# Antibody variants against a Mycolicibacterium helix-turn-helix protein

The target was a helix-turn-helix domain protein from Mycolicibacterium: MPDAARFDDLIHPSTRLTLVATLDAADWAEFGYLKDHLGLSDSALSKQLAVLEDAGYLHTERRLEGSRHKLRARLTDAGRDAYRGHIAALNAIVSGRLREPLS

The starting antibody Fv, numbered sequentially along its heavy (H:) and light (L:) chains, was: VH: EVQLVQSGAEVKKPGSSVKVSCKASGGIFSIFIFSWVRQAPGQGLEWMGGISVTNGYANYAQKFQGRVTITADESTSTAYMELSSLRSEDTAVYYCARHDRSTNVAESWGQGTLVTVSS VL: NFMLTQPHSVSESPGKTVTISCTRSSGSIDDEFNYWYQQRPGSAPTTVIYRDTNRPSGVPDRFSGSIDSSSNSASLTISGLKTEDEADYYCQSTDSESNLKVFGGGTKLTVL

Folding the sequences together gives this model.
């Protein structure tokens, strides 16, 4: 079933959209993986995660793995629903544009 | 212009609870984050927690975990902070602030609510 | 958790420049945004700097924010000091791991 279309201003900027799309494909993602995959600095990624976590779209967790602490993130149910609603809204916009006459 | 109007001052006994309201006017209430900050007499600012109105997600300072509940009511455009098991050291002015989700800028602050806890 | 350390007080003459420091005890100052608030006696705080360097609408350009990675600190600089700048100033940042928000202890600015 298609998700209900709902444009989301928080997710729409390209960096946050890419980050959220990456997390939608995963259960948990490590900070290092996200940083490398998105081509972001430590500070840029940390700031994006904070914005999304403040909004309740993702949760971050520090895990002890061996002698190292690793930060990881996952979408909340609300974040996943918002992402999929946003993609549905973008698809509707593209479909509406393609159905209208071009001049 | 957005204004945040908080409920009036309260005097409470130790062990009771207080619920402070923060009514927002202007703008779309559901797209904001509201935070609660308190200030004991002669002391600095202390973050208590915040809420994303869109989905009801709330986050709390560890110090208040288990005693504080932050909620929002979209139908009345009002955010709430409830603090339970009050102690004398909870005597403070309690502020709400409304944040833009993207920038986290606190664009508006409520006038503050004095809560006095005394026997 | 981490702490943000500010001087307890600073003072300076009208027309001069003052800088209020905010030193982060753990984690990098670069990894989270820093915010500055002004609070006049008896009043609610107001935001003077957000996201390290930006001014909200209505805040004079004589207020500026900066960060310094080598000292792990944020700074609020007020040039052309006026008597109405006399207030308490607080910095704020975020714990990257817990997303908890932390205020500095505050700095009383006296303009003499």
């Amino acid at each position: 079933m298609p998700d209900a279309a709902r444009f989301d201003d928080l997710i729409h900027p390209s960096t946050r959209l890419t980050l959220v799309a990456t997390l939608d494909a995963a259960d948990w993602a490590e900070f290092g993986y996200l940083k490398d995959h998105l081509g972001l600095s430590d500070s840029a990624l940390s700031k994006q995660l904070a914005v999304l976590e403040d909004a309740g779209y993702l949760h971050t967790e520090r895990r002890l793995e061996g002698s190292r602490h690793k930060l990881r993130a996952r979408l909340t149910d609300a974040g996943r629903d918002a992402y999929r609603g946003h993609i549905a809204a973008l698809n509707a916009i593209v479909s509406g544009r393609l159905r209208e006459p071009l001049s | 212009e957005v204004q945040l109007v908080q409920s009036g001052a309260e005097v409470k006994k130790p062990g009771s609870s207080v619920k402070v309201s923060c009514k927002a006017s202007g703008g779309i209430f559901s797209i904001f984050i509201f935070s609660w900050v308190r200030q004991a007499p002669g002391q600095g600012l202390e973050w208590m927690g915040g809420i994303s109105v869109t989905n009801g997600y709330a986050n709390y300072a560890q110090k208040f975990q288990g005693r504080v509940t932050i909620t929002a009511d979209e139908s009345t455009s009002t955010a709430y902070m409830e603090l339970s098991s009050l102690r004398s050291e909870d005597t403070a002015v309690y502020y709400c602030a409304r944040h833009d989700r993207s920038t986290n800028v606190a664009e508006s602050w409520g006038q503050g609510t004095l809560v006095t806890v005394s026997s | 958790n981490f702490m943000l350390t500010q001087p307890h007080s600073v003072s300076e003459s009208p027309g001069k420049t003052v800088t209020i420091s905010c030193t982060r005890s753990s984690g990098s100052i670069d990894d989270e945004f820093n915010y500055w608030y002004q609070q006049r006696p008896g009043s609610a705080p107001t935001t003077v700097i957000y996201r390290d360097t930006n001014r909200p609408s209505g805040v004079p350009d004589r207020f500026s924010g900066s960060i310094d990675s080598s000292s792990n600190s944020a700074s609020l600089t007020i040039s052309g000091l006026k008597t109405e700048d006399e207030a308490d100033y607080y910095c704020q940042s975020t714990d990257s791991e817990s997303n908890l928000k932390v205020f500095g202890g505050g700095t009383k600015l006296t303009v003499l």

All structures and outcomes described here were predicted by a model rather than measured, and real binding may differ.

## The CDR3 loops and the helix around target D54

The starting Fv served as the first template, meaning the best design so far. The first replacement was H:S102G in CDR-H3, where serine made only glancing contact with target L10, R16 and V51. The design scored below the template and was set aside. It had no reliable pose, and such faint contacts explained little, although glycine may have made the loop too flexible.

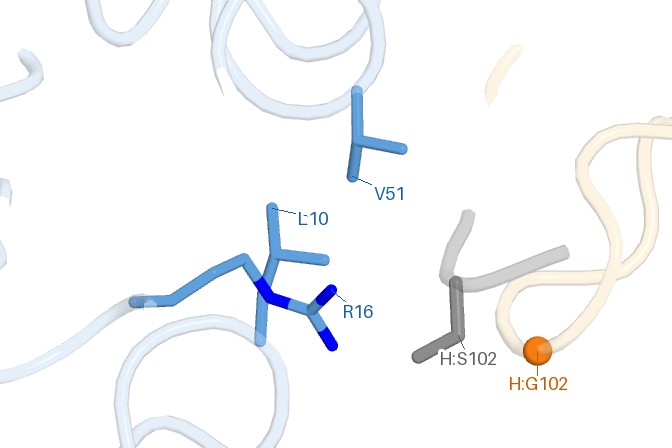
H:S102G is overlaid on the template's pose, with the old residue gray, the new one orange, and target L10, R16 and V51 blue. Each close-up shows one of several predicted models, with close polar atoms joined by dashes; the text counts only contacts that most of the models share.

In CDR-L3, L:K101Y put tyrosine in place of a lysine that formed a salt bridge with D54, on a target helix. Predicted affinity decreased sharply. The tyrosine's contacts were uncertain, but a neutral ring cannot supply the positive charge that pairs with aspartate, which probably accounted for the loss.

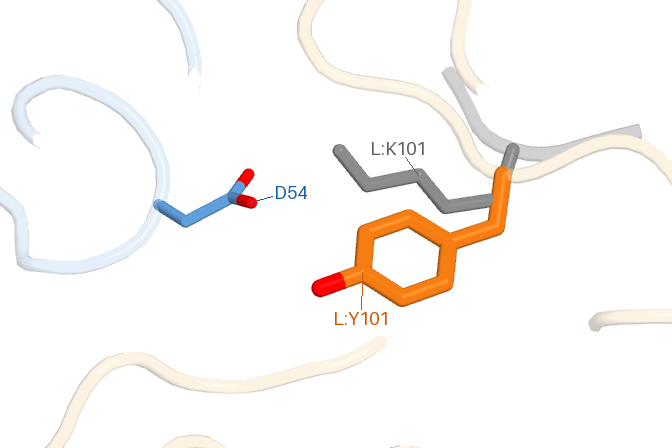
L:K101Y is shown in the template's pose beside target D54.

The next design combined H:N104K with L:E97Q. The CDR-H3 asparagine had brushed target D54, while the CDR-L3 glutamate lay against R62, on a target strand, and formed a salt bridge with it. The pair came out behind in the prediction, with no dependable pose. Glutamine keeps glutamate's shape without its charge, so weaker attraction to target R62 was plausible, though the added lysine could also have been responsible.

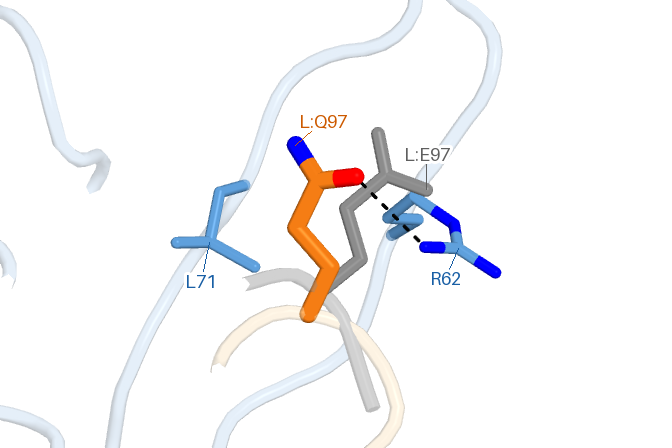
L:E97Q is shown with target R62 and L71.

L:N99K changed a CDR-L3 asparagine that rested on target E53 and hydrogen-bonded to target D54. This replacement was expected to reduce affinity. The model could not place the complex with confidence. Although lysine might seem suited to acidic neighbours, the position may have depended more on the reach and hydrogen-bonding geometry of a short amide.

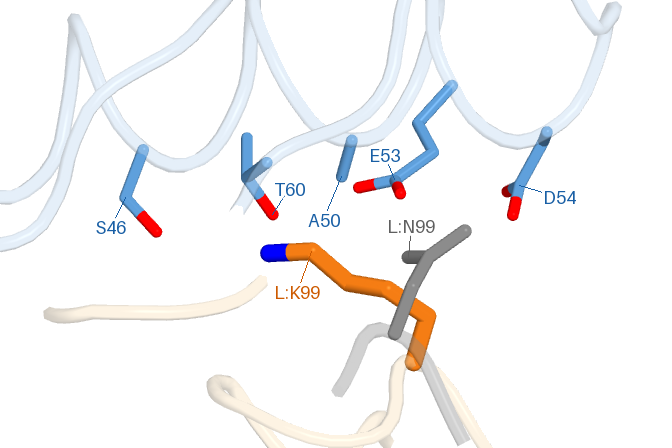
L:N99K is shown among target S46, A50, E53, D54 and T60.

H:R101K exchanged one positive residue for another in CDR-H3. The arginine formed a salt bridge with target D8, leaned on target L10 and hydrogen-bonded to target Y57, all in loops. The design scored below the template, and its contacts remained unresolved. Charge alone was apparently insufficient: arginine's flat guanidinium group can bridge separate partners in a way that lysine's compact amine seldom matches.

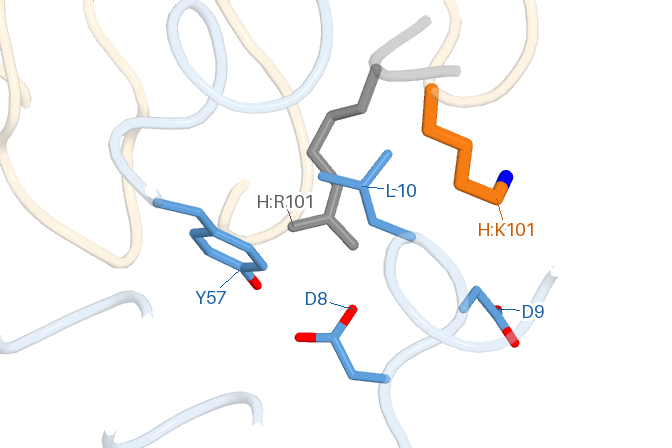
H:R101K is overlaid on the template's pose near target D8, D9, L10 and Y57.

H:N55S and L:N99D were made together. In CDR-H2, H:N55 hydrogen-bonded to the backbone of target A55 and touched target A78, while L:N99 met target E53 and D54. Predicted affinity decreased, and no clear pose emerged. An aspartate beside those acidic residues would probably have been repelled, but this design could not separate the effects of its replacements.

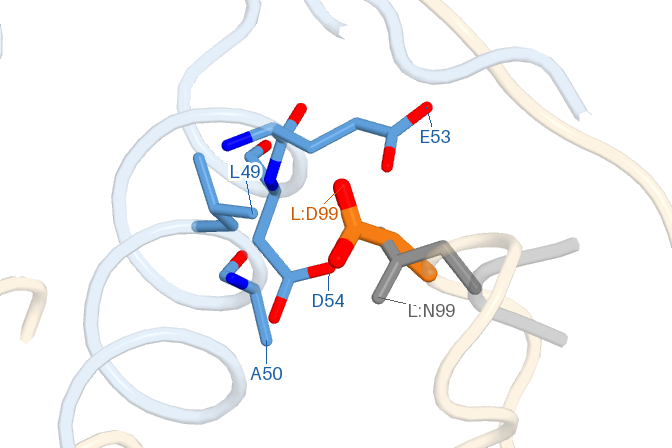
L:N99D is shown in the template's pose with target L49, A50, E53 and D54.

H:R101N with L:N99Y altered both CDR3 loops, replacing the arginine that engaged target D8, L10 and Y57 and the asparagine at target E53 and D54. The combination came out far behind in the prediction. Without a trustworthy structure, the cause could only be inferred. Asparagine lacks arginine's charge and reach, while tyrosine may have crowded the target helix.

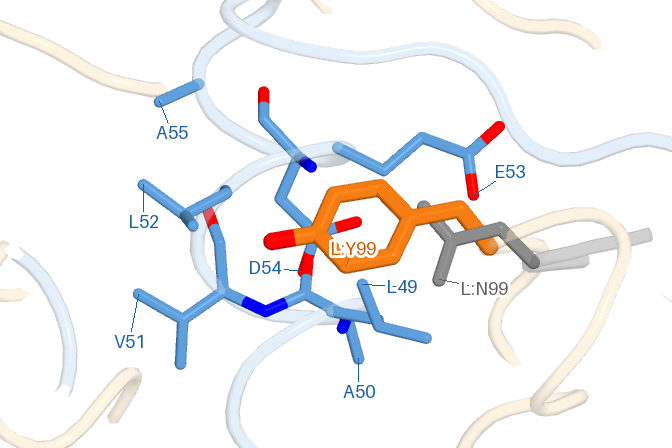
L:N99Y is overlaid on the template's pose along target L49 to A55.

## The light-chain contacts and neighbouring heavy-chain loops

Still on the starting template, L:E97Y replaced only the glutamate paired with target R62. It was expected to hurt binding. The ring's placement was uncertain. Tyrosine can stack against arginine, but both neutral residues tried here appeared in lower-ranked designs, which suggested a preference for negative charge.

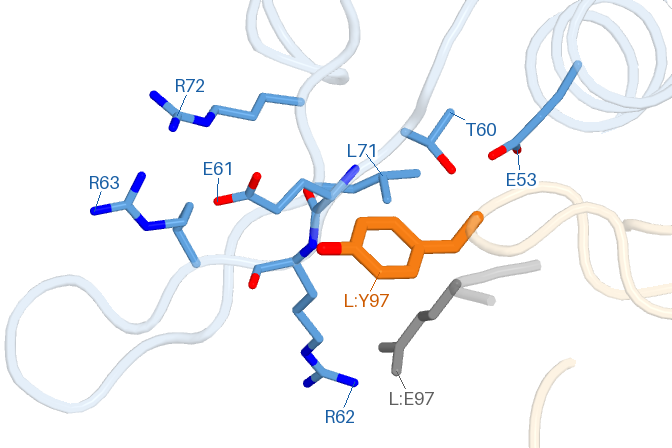
L:E97Y is shown in the template's pose with target residues including T60, R62 and L71.

Another design paired H:T54S with L:N99D. The CDR-H2 threonine only grazed target Y57, whereas the asparagine hydrogen-bonded to target D54 and touched E53 beside it. The design scored below the template and gave no settled pose. Both designs containing L:N99D had thus fallen behind, consistent with charge repulsion, although neither isolated that replacement.

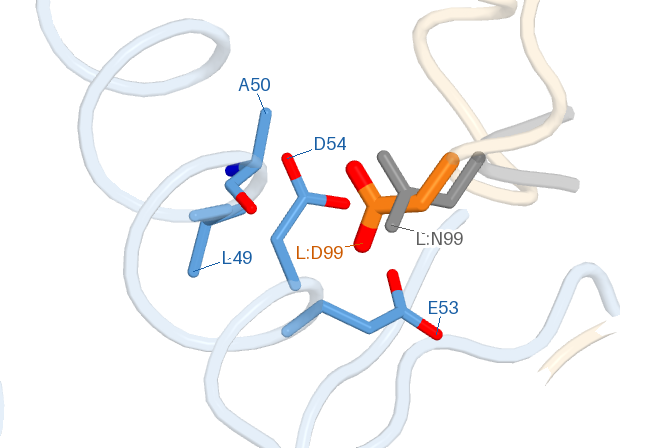
L:N99D is overlaid on the template's pose beside target L49, A50, E53 and D54.

In CDR-L1, L:E32D shortened a glutamate that lightly touched S46, K47 and A50 on the target helix. Predicted affinity decreased steeply. No new contacts could be assigned, and the old ones did not explain so large an effect. The charge was unchanged, so side-chain reach or loop shape may have mattered.

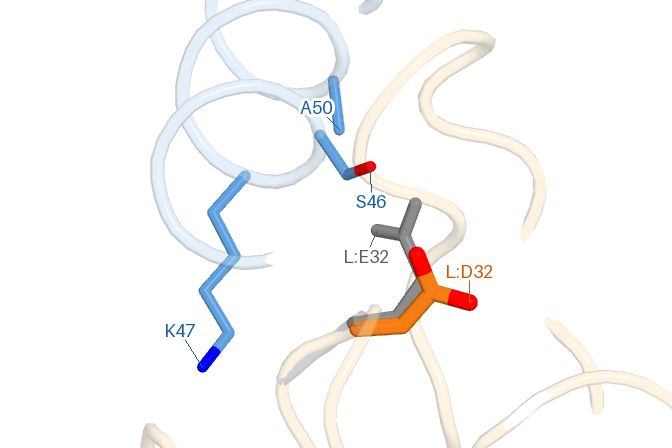
L:E32D is shown in the template's pose with target S46, K47 and A50.

H:S52K and H:N55G changed CDR-H2 residues that both hydrogen-bonded to the backbone of target A55. The serine also sat against that alanine, and the asparagine against target A78. The design was expected to reduce affinity, and its arrangement on the target was unclear. Short polar side chains suit a close approach to backbone, so lysine may have been too long, or glycine may have given up a useful hydrogen bond.

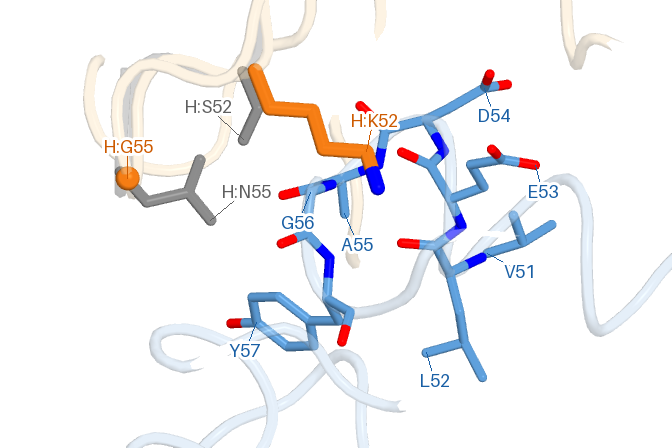
H:S52K and H:N55G are overlaid on the template's pose along target V51 to Y57.

H:S102L was combined with L:K101N, replacing the serine near target L10, R16 and V51 and the lysine paired with target D54. This design scored far below the template, without a reliable pose. Its resemblance to the L:K101Y result pointed to the missing salt bridge, though crowding by leucine could have contributed.

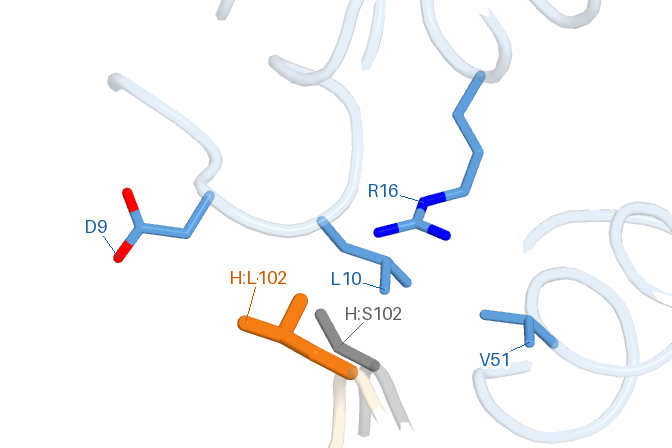
H:S102L is shown in the template's pose among target D9, L10, R16 and V51.

## The heavy-chain loops, target A55 and the target's N-terminal loop

H:N55S was next joined by H:S102Y. The asparagine had contacted target A55 and A78, and the serine had skimmed target L10, R16 and V51. The pair came out behind in the prediction, leaving its contacts undetermined. Designs with glycine, leucine or tyrosine in place of H:S102 had all lost ground, hinting that a small polar residue fitted best, though only glycine was tested alone.

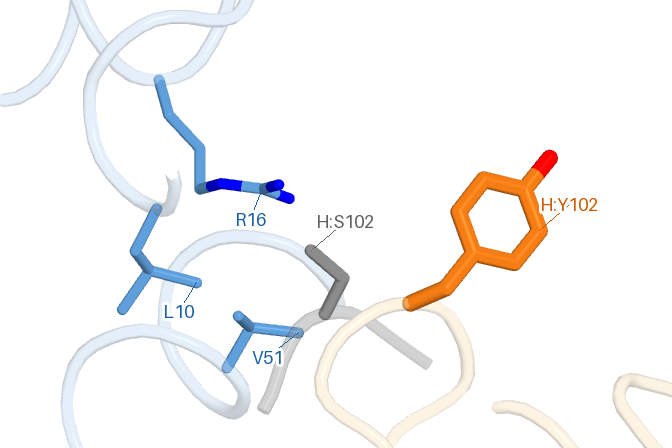
H:S102Y is overlaid on the template's pose near target L10, R16 and V51.

H:T54R put a long, positive side chain in CDR-H2, where threonine had scarcely reached target Y57. Predicted affinity increased greatly, and this design became the template. The arginine lay against target R6 and D8 and formed a salt bridge with the latter. Elsewhere, H:R101 gained a salt bridge with target D9, while L:D52 lost its own with target K47. Reaching the acidic part of the N-terminal loop apparently outweighed both that loss and the nearby like charge of target R6. The serine tried earlier had offered neither the length nor the charge to do so.

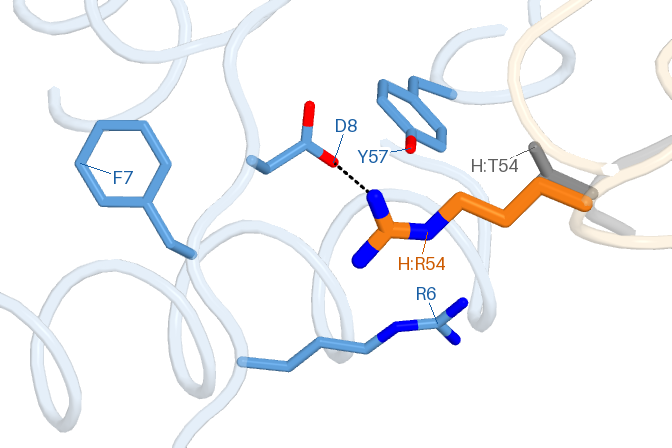
H:T54R is shown with target R6, F7, D8 and Y57.

With H:R54 carried forward, H:N55H replaced the adjacent asparagine, which hydrogen-bonded to the backbone of target A55 and touched target A78. The design scored far below the new template. It could not be positioned with confidence, but histidine's ring may have been too bulky so close to the target backbone.

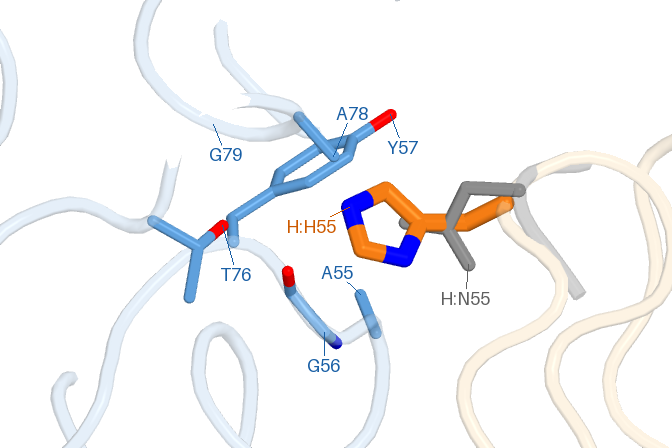
H:N55H is shown in the template's pose with target residues including A55, G56 and A78.

On the same template, H:R101Y replaced the arginine that now formed salt bridges with target D8 and D9, besides contacting target L10 and Y57. It was expected to reduce affinity severely, and no dependable contacts emerged. Together with the lysine and asparagine designs, this suggested that the site needed arginine's combination of charge, length and hydrogen bonding.

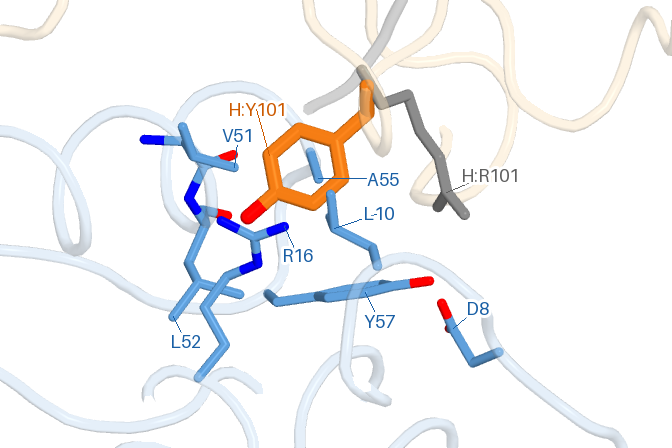
H:R101Y is overlaid on the template's pose with target residues including D8, L10 and Y57.

H:I31K and H:N55S were then made together. The CDR-H1 isoleucine had no consistent target contact, while the asparagine met the backbone of target A55 and touched target A78. The design came out ahead in the prediction, and both replacements were kept. H:K31 formed a salt bridge with target D9. H:S55 preserved the backbone hydrogen bond and settled against target G56, and H:R54 gained a hydrogen bond to target Y57.

Additional positive charge at the acidic loop was a plausible reason, but neither replacement was tested alone. H:N55S had also appeared in two lower-ranked designs, with other partners and on the earlier template, so its own effect remained unknown.

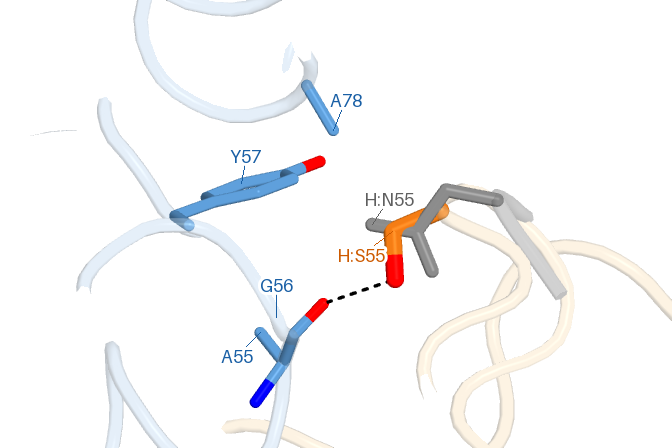
H:N55S is shown with target A55, G56, Y57 and A78.

## The interface as a whole

The best design carried H:I31K, H:T54R and H:N55S. It scored far above the starting Fv, and its interface was predicted with confidence.

Its sequence was: VH: EVQLVQSGAEVKKPGSSVKVSCKASGGIFSKFIFSWVRQAPGQGLEWMGGISVRSGYANYAQKFQGRVTITADESTSTAYMELSSLRSEDTAVYYCARHDRSTNVAESWGQGTLVTVSS VL: NFMLTQPHSVSESPGKTVTISCTRSSGSIDDEFNYWYQQRPGSAPTTVIYRDTNRPSGVPDRFSGSIDSSSNSASLTISGLKTEDEADYYCQSTDSESNLKVFGGGTKLTVL

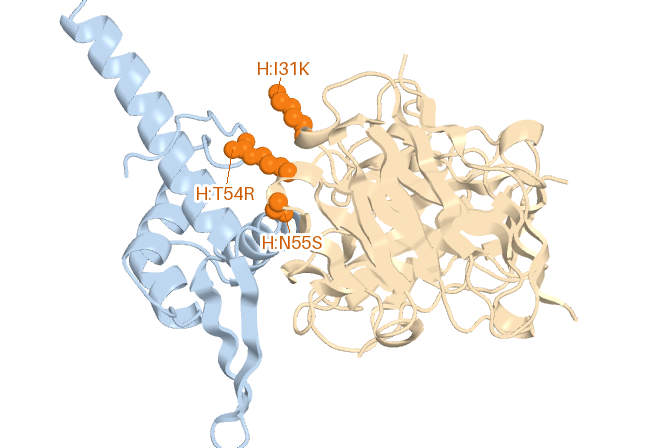
The whole final complex is shown with the target pale blue, the binder pale orange, and the side chains that differ from the start as orange spheres.

The predictions favored long, positive side chains facing target D8 and D9. H:R101 engaged both, H:R54 paired with target D8, and H:K31 paired with target D9. Both arginines also hydrogen-bonded to target Y57, and H:R54 to the backbone of target F7. Near target A55 and G56, the favored design used small polar residues, H:S52 and H:S55, with H:Y57 resting alongside.

On the light chain, the predictions favored a positive L:K101 and a neutral amide at L:N99 opposite target D54, and a negative L:E97 opposite target R62. They also preferred the full length of glutamate at L:E32, which hydrogen-bonded to target S46 in the final model.

The replacements to avoid, by these predictions, were those that removed the charges at L:K101 or L:E97, put charge or bulk at L:N99, or brought large side chains close to target A55. H:S102 was best left as serine, and even the conservative replacements H:R101K and L:E32D were expected to reduce affinity.